Mutations in a nanobody designed against an archaeal ArsR family transcriptional regulator

Target sequence: MVRLSNNTINLLKEDILSILYENSGRGMFTKEIARELRRDKEFTLQLLLEMKNVGWVDEVIGKNSRGIRKRWKISRELFEIWNKK

Starting nanobody: DVQLVESGGGLVQPGGSLRLSCAASGRTYNIPVMGWFRQAPGKEREFIGAILNIGDITYYAVSEKGRFTISRDNSKNTLYLQMNSLRPEDTAVYYCAAFLKFPKDFTEQRVDYWGQGTLVTVSS

Here is the predicted structure of the unmutated complex.
């Protein structure tokens, strides 16, 4: 696919952090994040994995009536820094 | 690898201002966090503040509130420290630092790359 600039990639990651900050309680599935970004799921997952590797987000495993669910959350430490007034 | 070069240090009178720069080169496109430390004579390096490479989210040590501002120019791979209302106790070598991962805490032991330092002297 077309290679995006580093600046564009960083803006998308910034958008992901904003989305996850607003949804810090429950977290979000990759599909939901991809919908908000208007990007395909596999590309969005690649960005999320890069962000996990550098410690900005965590993949959280949960279980509910529909089985095992994997959600993304902003890291605790980053949330606290972002939340300071 | 990453190379960090500070500049802008020098002699300044109390109450003055100074802007430090840190030019980053090498494999800089994936540095998530950069920051500033300083070391006064005979003291340990102390954390001043940091900035994330996305969102320009900044975090400052409690002791440095209000006088120092960190910014970044991604087009130049340059980190800045604006210091205002300088006091003689701000005399120190100021170091640029890079963290390859978002650190658990902002201690010098977590830093992956250091610059050489630039001396700031605040004196009449």
């Amino acid at each position: 696919m077309v290679r995006l600039s580093n600046n564009t990639i960083n803006l998308l990651k910034e958008d992901i952090l904003s989305i996850l900050y607003e949804n810090s309680g429950r977290g979000m599935f990759t599909k939901e994040i991809a919908r908000e970004l208007r990007r395909d799921k596999e590309f969005t997952l690649q960005l999320l994995l890069e962000m996990k590797n550098v410690g900005w987000v965590d993949e959280v495993i949960g279980k509910n009536s529909r089985g095992i669910r994997k959600r993304w959350k902003i890291s605790r430490e980053l949330f606290e820094i972002w939340n300071k007034k | 690898d990453v190379q960090l070069v500070e500049s802008g240090g020098g002699l300044v009178q109390p109450g003055g201002s100074l802007r430090l720069s840190c030019a980053a080169s090498g494999r800089t496109y994936n540095i998530p966090v950069m920051g500033w430390f300083r070391q006064a004579p005979g003291k340990e390096r102390e954390f001043i503040g940091a900035i994330l490479n996305i969102g320009d989210i900044t975090y400052y040590a409690v002791s440095e509130k209000g006088r120092f501002t960190i910014s970044r120019d991604n087009s130049k791979n340059t980190l800045y420290l604006q210091m205002n209302s300088l006091r003689p106790e701000d005399t120190a070598v100021y170091y640029c630092a890079a963290f390859l991962k978002f650190p658990k805490d902002f201690t010098e032991q977590r830093v992956d790359y250091w610059g050489q330092g630039t001396l700031v002297t605040v004196s009449s």

Every structure and every effect on binding here was computed, and none was measured. Numbering runs sequentially along each chain and follows no antibody scheme.

The starting design sat on a mostly helical face of the regulator. In CDR1, Tyr29 met target Asn6, and Pro32 met target Val54 and Trp56. CDR2 covered target Asn10, Leu17, Trp56, Leu78, Ile81 and Trp82, and made a backbone hydrogen bond to target Glu14. From CDR3, Phe102 lay between the target's Gly55–Trp56 loop and the helix bearing Ile81, with Lys101 and Phe106 also in contact. Each mutant was built on the best design so far, called the reference, and compared with it.

Pro32Val replaced the CDR1 proline resting on target Val54 and Trp56. It was predicted to improve binding and became the reference. Valine kept both partners, while binder Ile54 shifted from target Asn10 toward Glu14 and binder Ile57 reached target Lys85. Removing the rigid proline may have let the neighboring loop settle differently.

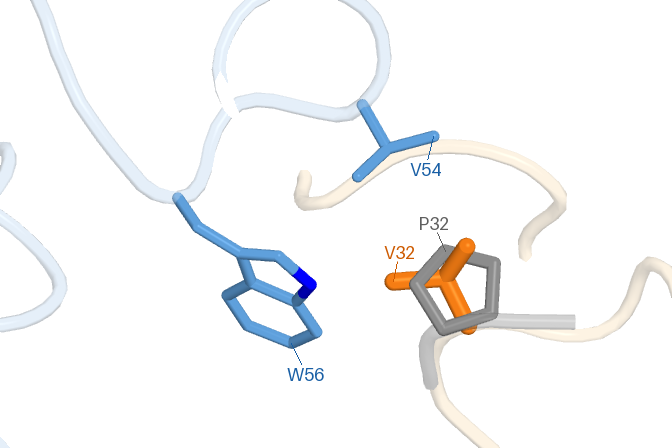
Pro32Val beside target Val54 and Trp56, with the old side chain gray, the new one orange and target residues blue. Throughout, dashed lines are the polar contacts of just the one model drawn; the text counts only contacts that most of the models share.

Leu52Val shortened a CDR2 side chain that now lay against target Trp56. The mutant ranked worse. Valine only grazed target Leu78, and binder Gly55 lost its hydrogen bond to target Glu14, suggesting that the smaller residue left this version of the loop poorly supported.

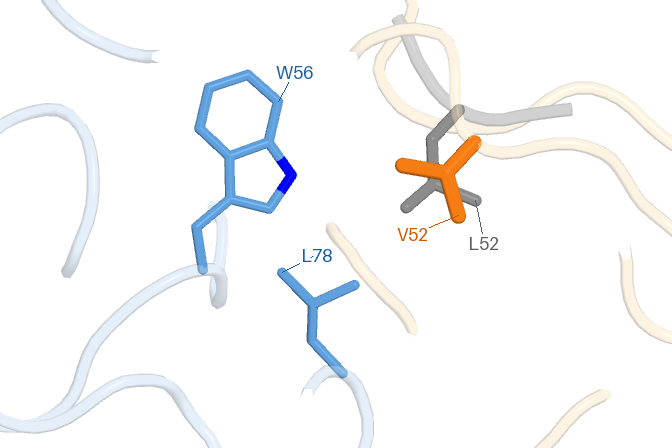
Leu52Val with target Trp56 and Leu78.

Tyr29Phe removed the hydroxyl from the CDR1 ring touching target Asn6. This was predicted to destabilize the complex greatly. Phenylalanine found no lasting partner, and binder Ile54 and Ile57 lost target Leu17 and Lys85, respectively. The hydroxyl may help seat the ring at this polar site.

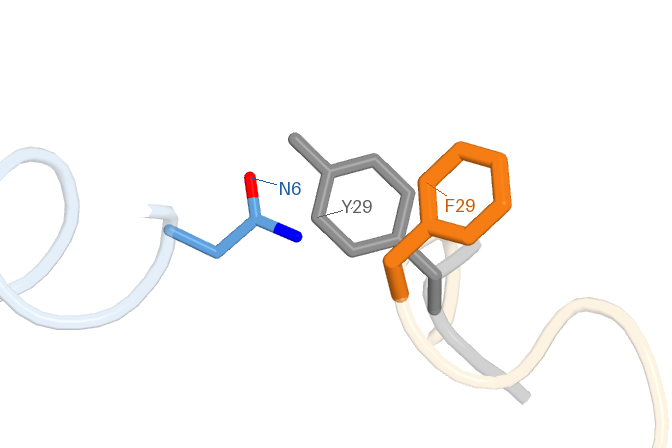
Tyr29Phe with target Asn6.

Thr58Met lengthened a CDR2 residue that just brushed target Ile81. The ranking hardly moved, and the mutation was not kept. Methionine made the same marginal contact, so its extra length probably went unused.

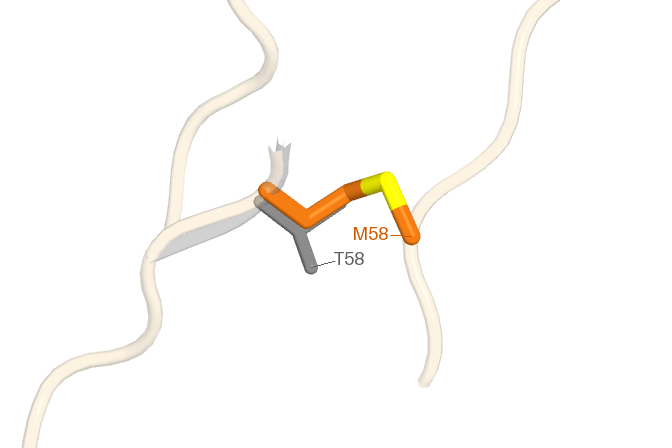
Thr58Met, with no target residue near enough to draw.

Tyr29Phe, Asn53Gly and Phe102Tyr were combined. Tyr29 touched target Asn6, and binder Asn53 skimmed target Asn10. Phe102 shared a backbone hydrogen bond with target Val54 and pressed against target Gly55, Trp56, Glu77, Leu78 and Ile81. The mutant ranked far worse and could not be placed reliably on the target. Tyr29Phe had been costly alone, so the effects of the other mutations stayed unknown.

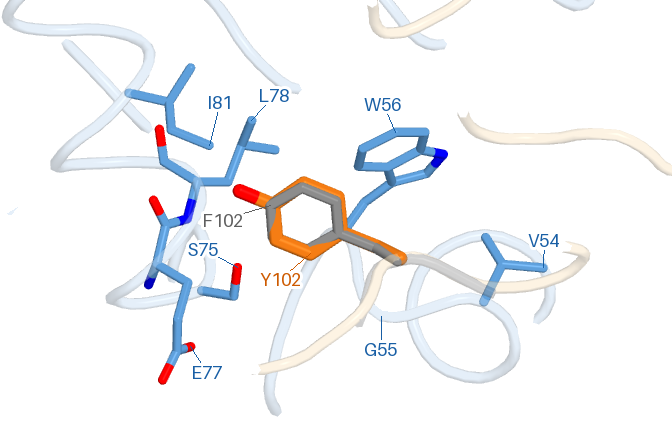
Phe102Tyr laid onto the reference pose, near target Val54, Trp56, Leu78 and Ile81.

Tyr29Ser put a small polar residue in place of the ring on target Asn6. It was predicted to impair binding. Serine held no steady contact, probably because its hydroxyl lacks tyrosine's reach.

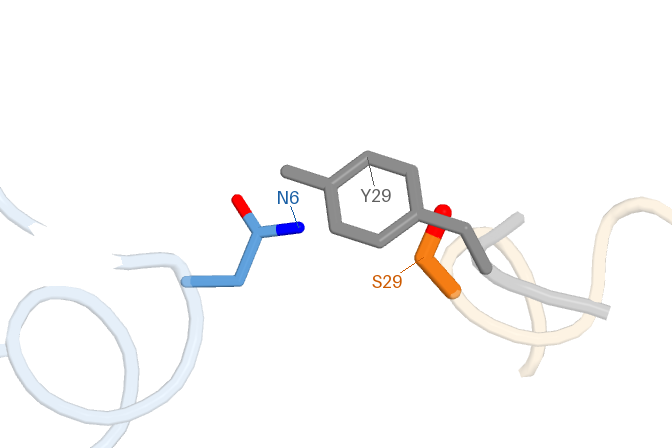
Tyr29Ser with target Asn6.

Ile57Leu moved the branch point of a CDR2 side chain lying on target Trp82 and Lys85. Predicted binding was essentially unchanged, and isoleucine stayed. Leucine met the same residues, so this spot seemed to accept either hydrophobic shape.

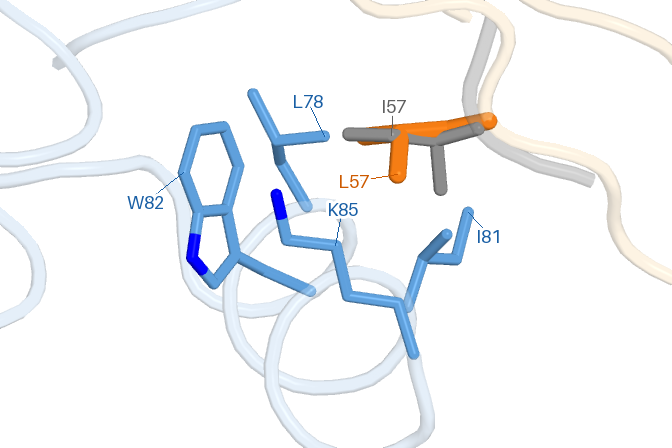
Ile57Leu with target Leu78, Ile81, Trp82 and Lys85.

Ile54Arg introduced a charge where CDR2 nestled among target Lys13, Glu14, Leu17 and Trp56. The mutation was predicted to diminish binding sharply. No dependable pose emerged. A long cationic side chain may fit badly against the leucine and tryptophan, even with a glutamate nearby.

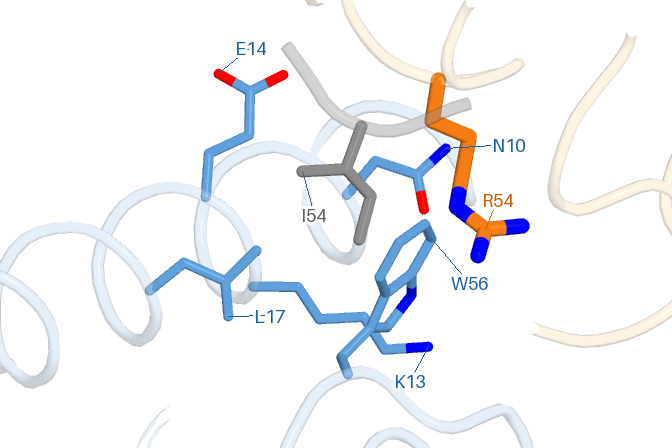
Ile54Arg laid onto the reference pose, among target Asn10, Lys13, Glu14, Leu17 and Trp56.

Ile54Val trimmed one carbon from the same residue in that cluster. It ranked far worse. Valine retained target Glu14, Leu17 and Trp56 but lost Lys13, and the hydrogen bond from binder Gly55 disappeared. The site apparently depended on size and shape as well as hydrophobicity.

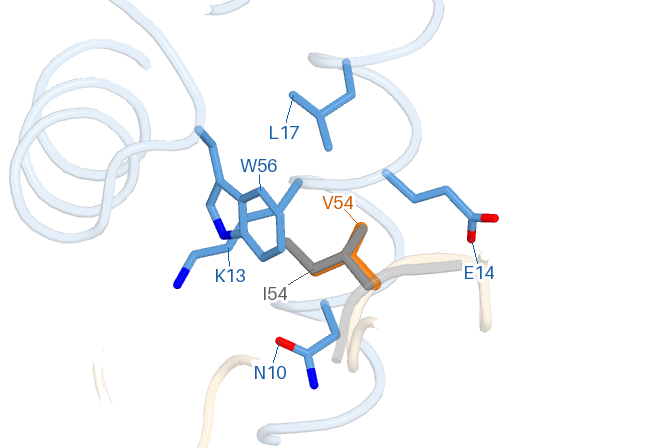
Ile54Val among target Asn10, Lys13, Glu14, Leu17 and Trp56.

Tyr59Asn exchanged the CDR2 ring on target Ile81 for a small amide. The mutant ranked level with the reference and was set aside. Asparagine still met Ile81, although binder Ile54 lost target Leu17. An aromatic ring seemed dispensable here.

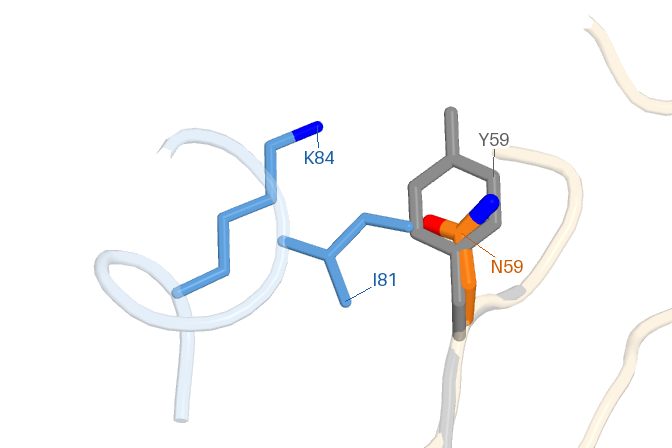
Tyr59Asn with target Ile81 and Lys84.

Tyr59Ile offered target Ile81 an aliphatic partner in place of the same ring. It was predicted to impair binding severely. The Ile81 contact persisted, so the contacts did not explain the drop. Branching next to the backbone, which tyrosine and asparagine both lack, was one possible cause.

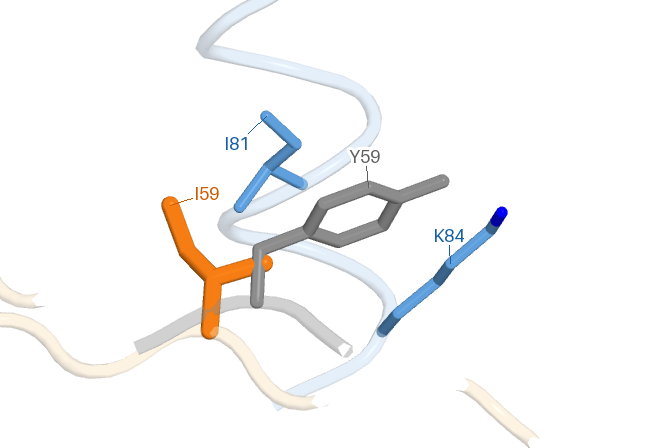
Tyr59Ile with target Ile81 and Lys84.

Leu52Asn swapped the leucine against target Trp56 for a polar residue of similar size. This ranked far worse, with no trustworthy placement of the nanobody. Burying an amide beside target Trp56 and Leu78 would probably strip away its water with little compensation.

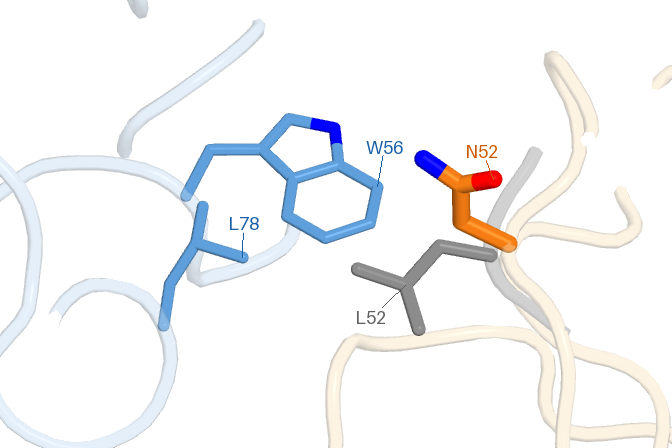
Leu52Asn laid onto the reference pose, beside target Trp56 and Leu78.

Asn53Pro, Gly55Ile and Lys104Ser came together. Binder Asn53 and Lys104 had only glancing contacts with target Asn10 and Glu77, respectively, while the binder's Gly55 backbone bonded to target Glu14. Predicted binding stayed about the same, and the reference stood. Ile55 gave up the hydrogen bond but lay on target Leu17 and Trp82, and binder Ile54 regained target Asn10. Neither Pro53 nor Ser104 held a contact. Gains and losses may have cancelled.

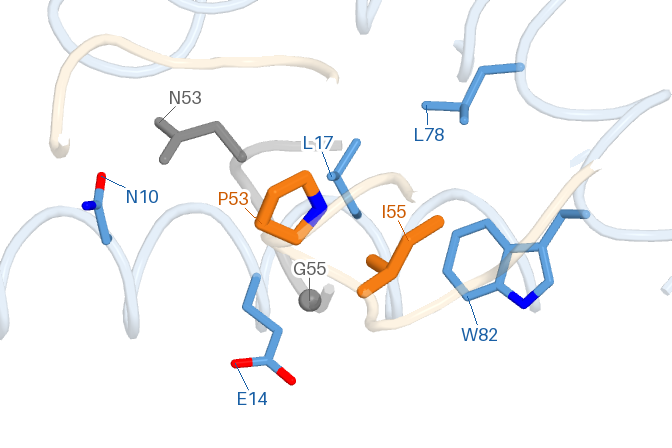
Gly55Ile and Asn53Pro with target Asn10, Glu14, Leu17, Leu78 and Trp82.

Lys101Arg preserved the charge of the CDR3 residue leaning on target Val54. It left the ranking much as it was and was not adopted. Arginine replaced that packing with a hydrogen bond to the backbone of target Asn53, apparently an even trade.

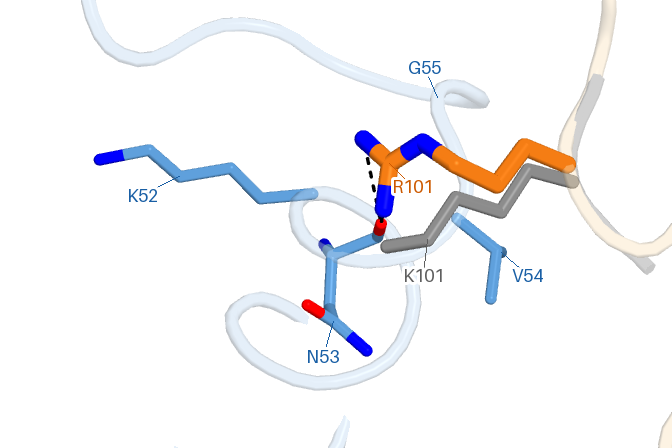
Lys101Arg with target Lys52, Asn53, Val54 and Gly55.

Ile54Leu, Phe102Gln and Phe106Val altered the isoleucine by target Leu17, the ring between target Trp56 and Leu78, and the ring on target Ile81. Together they were predicted to destabilize the complex strongly. Leu54 traded target Leu17 for Asn10. Gln102 kept the backbone hydrogen bond and loop contacts but lost target Glu77, Leu78 and Ile81, and Val106 lost its hold. Binder Leu52 and Lys104 picked up target Leu78 and Glu77, respectively. Reduced aromatic cover of the helix was a plausible cause, though no mutation was isolated.

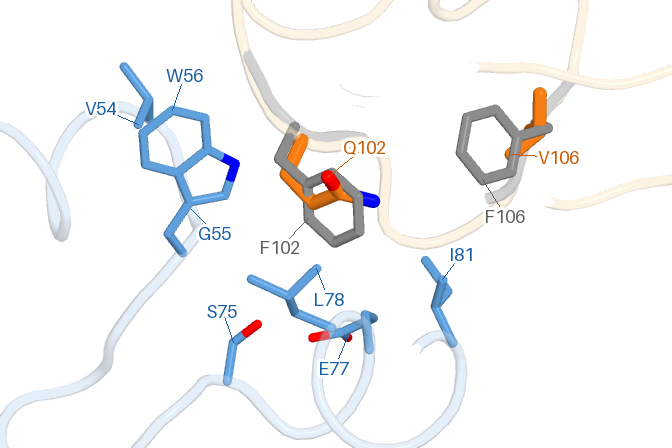
Phe102Gln and Phe106Val near target Val54, Gly55, Trp56, Glu77, Leu78 and Ile81.

Tyr29Asp, Ile54Gln and Lys101Gln changed the residues facing target Asn6, the Leu17 cluster and Val54, respectively. The mutant ranked far worse, and its position on the target was uncertain. The sensitivity already seen at binder positions 29 and 54 could account for this, but the contributions could not be separated.

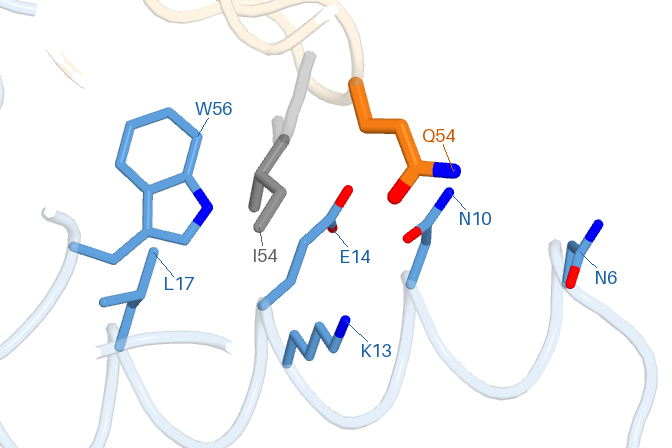
Ile54Gln laid onto the reference pose, near target Lys13, Glu14, Leu17 and Trp56.

Leu52Val, Gly55Ile and Lys104Ser replaced the leucine on target Trp56, the glycine bonded to target Glu14 and the lysine skimming target Glu77. The combination was predicted to boost binding and became the reference. Val52 contacted target Trp56 and Leu78, Ile55 covered target Leu17, Leu78 and Trp82, and Ser104 remained marginal. Binder Ile54 exchanged target Leu17 for Asn10, and binder Ile57 lost target Lys85. Leu52Val had ranked worse alone, and the other two mutations had been neutral alongside Asn53Pro. A smaller residue at 52 may therefore complement a larger one at 55, although the absence of Pro53 could also matter.

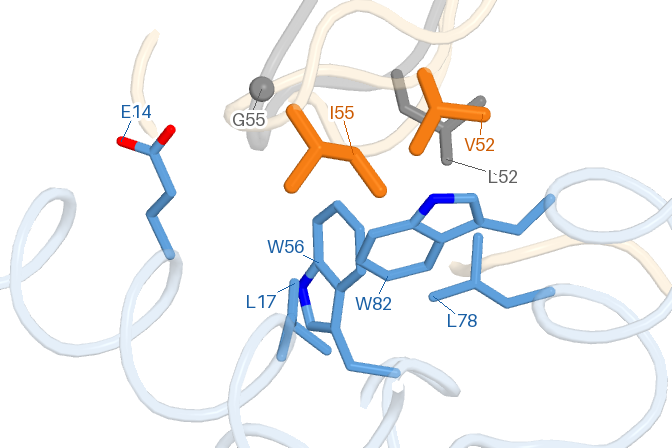
Gly55Ile and Leu52Val with target Glu14, Leu17, Trp56, Leu78 and Trp82.

The best design overall carried Pro32Val, Leu52Val, Gly55Ile and Lys104Ser. It ranked far better than the start, and its interface was predicted with moderate confidence.

Final nanobody: DVQLVESGGGLVQPGGSLRLSCAASGRTYNIVVMGWFRQAPGKEREFIGAIVNIIDITYYAVSEKGRFTISRDNSKNTLYLQMNSLRPEDTAVYYCAAFLKFPSDFTEQRVDYWGQGTLVTVSS

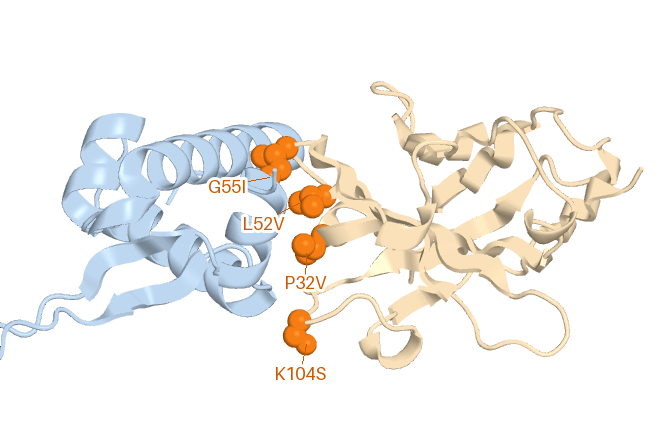
The final complex, with the target pale blue, the binder pale orange and side chains that differ from the start as orange spheres.

The predictions favored closely fitted hydrophobic cover of target Leu17, Val54, Trp56, Leu78, Ile81 and Trp82. On the binder, that meant valine at 32, isoleucine at 54, and valine at 52 in company with isoleucine at 55. They also favored keeping Tyr29 against target Asn6. Phe102, with its backbone hydrogen bond, and Phe106 looked worth preserving, though both were changed only in combinations. There was latitude at binder positions 57, 58 and 101, and for asparagine at 59. The changes to avoid were replacing Tyr29, shortening or charging Ile54, placing isoleucine at 59, and making position 52 polar or shrinking it on its own.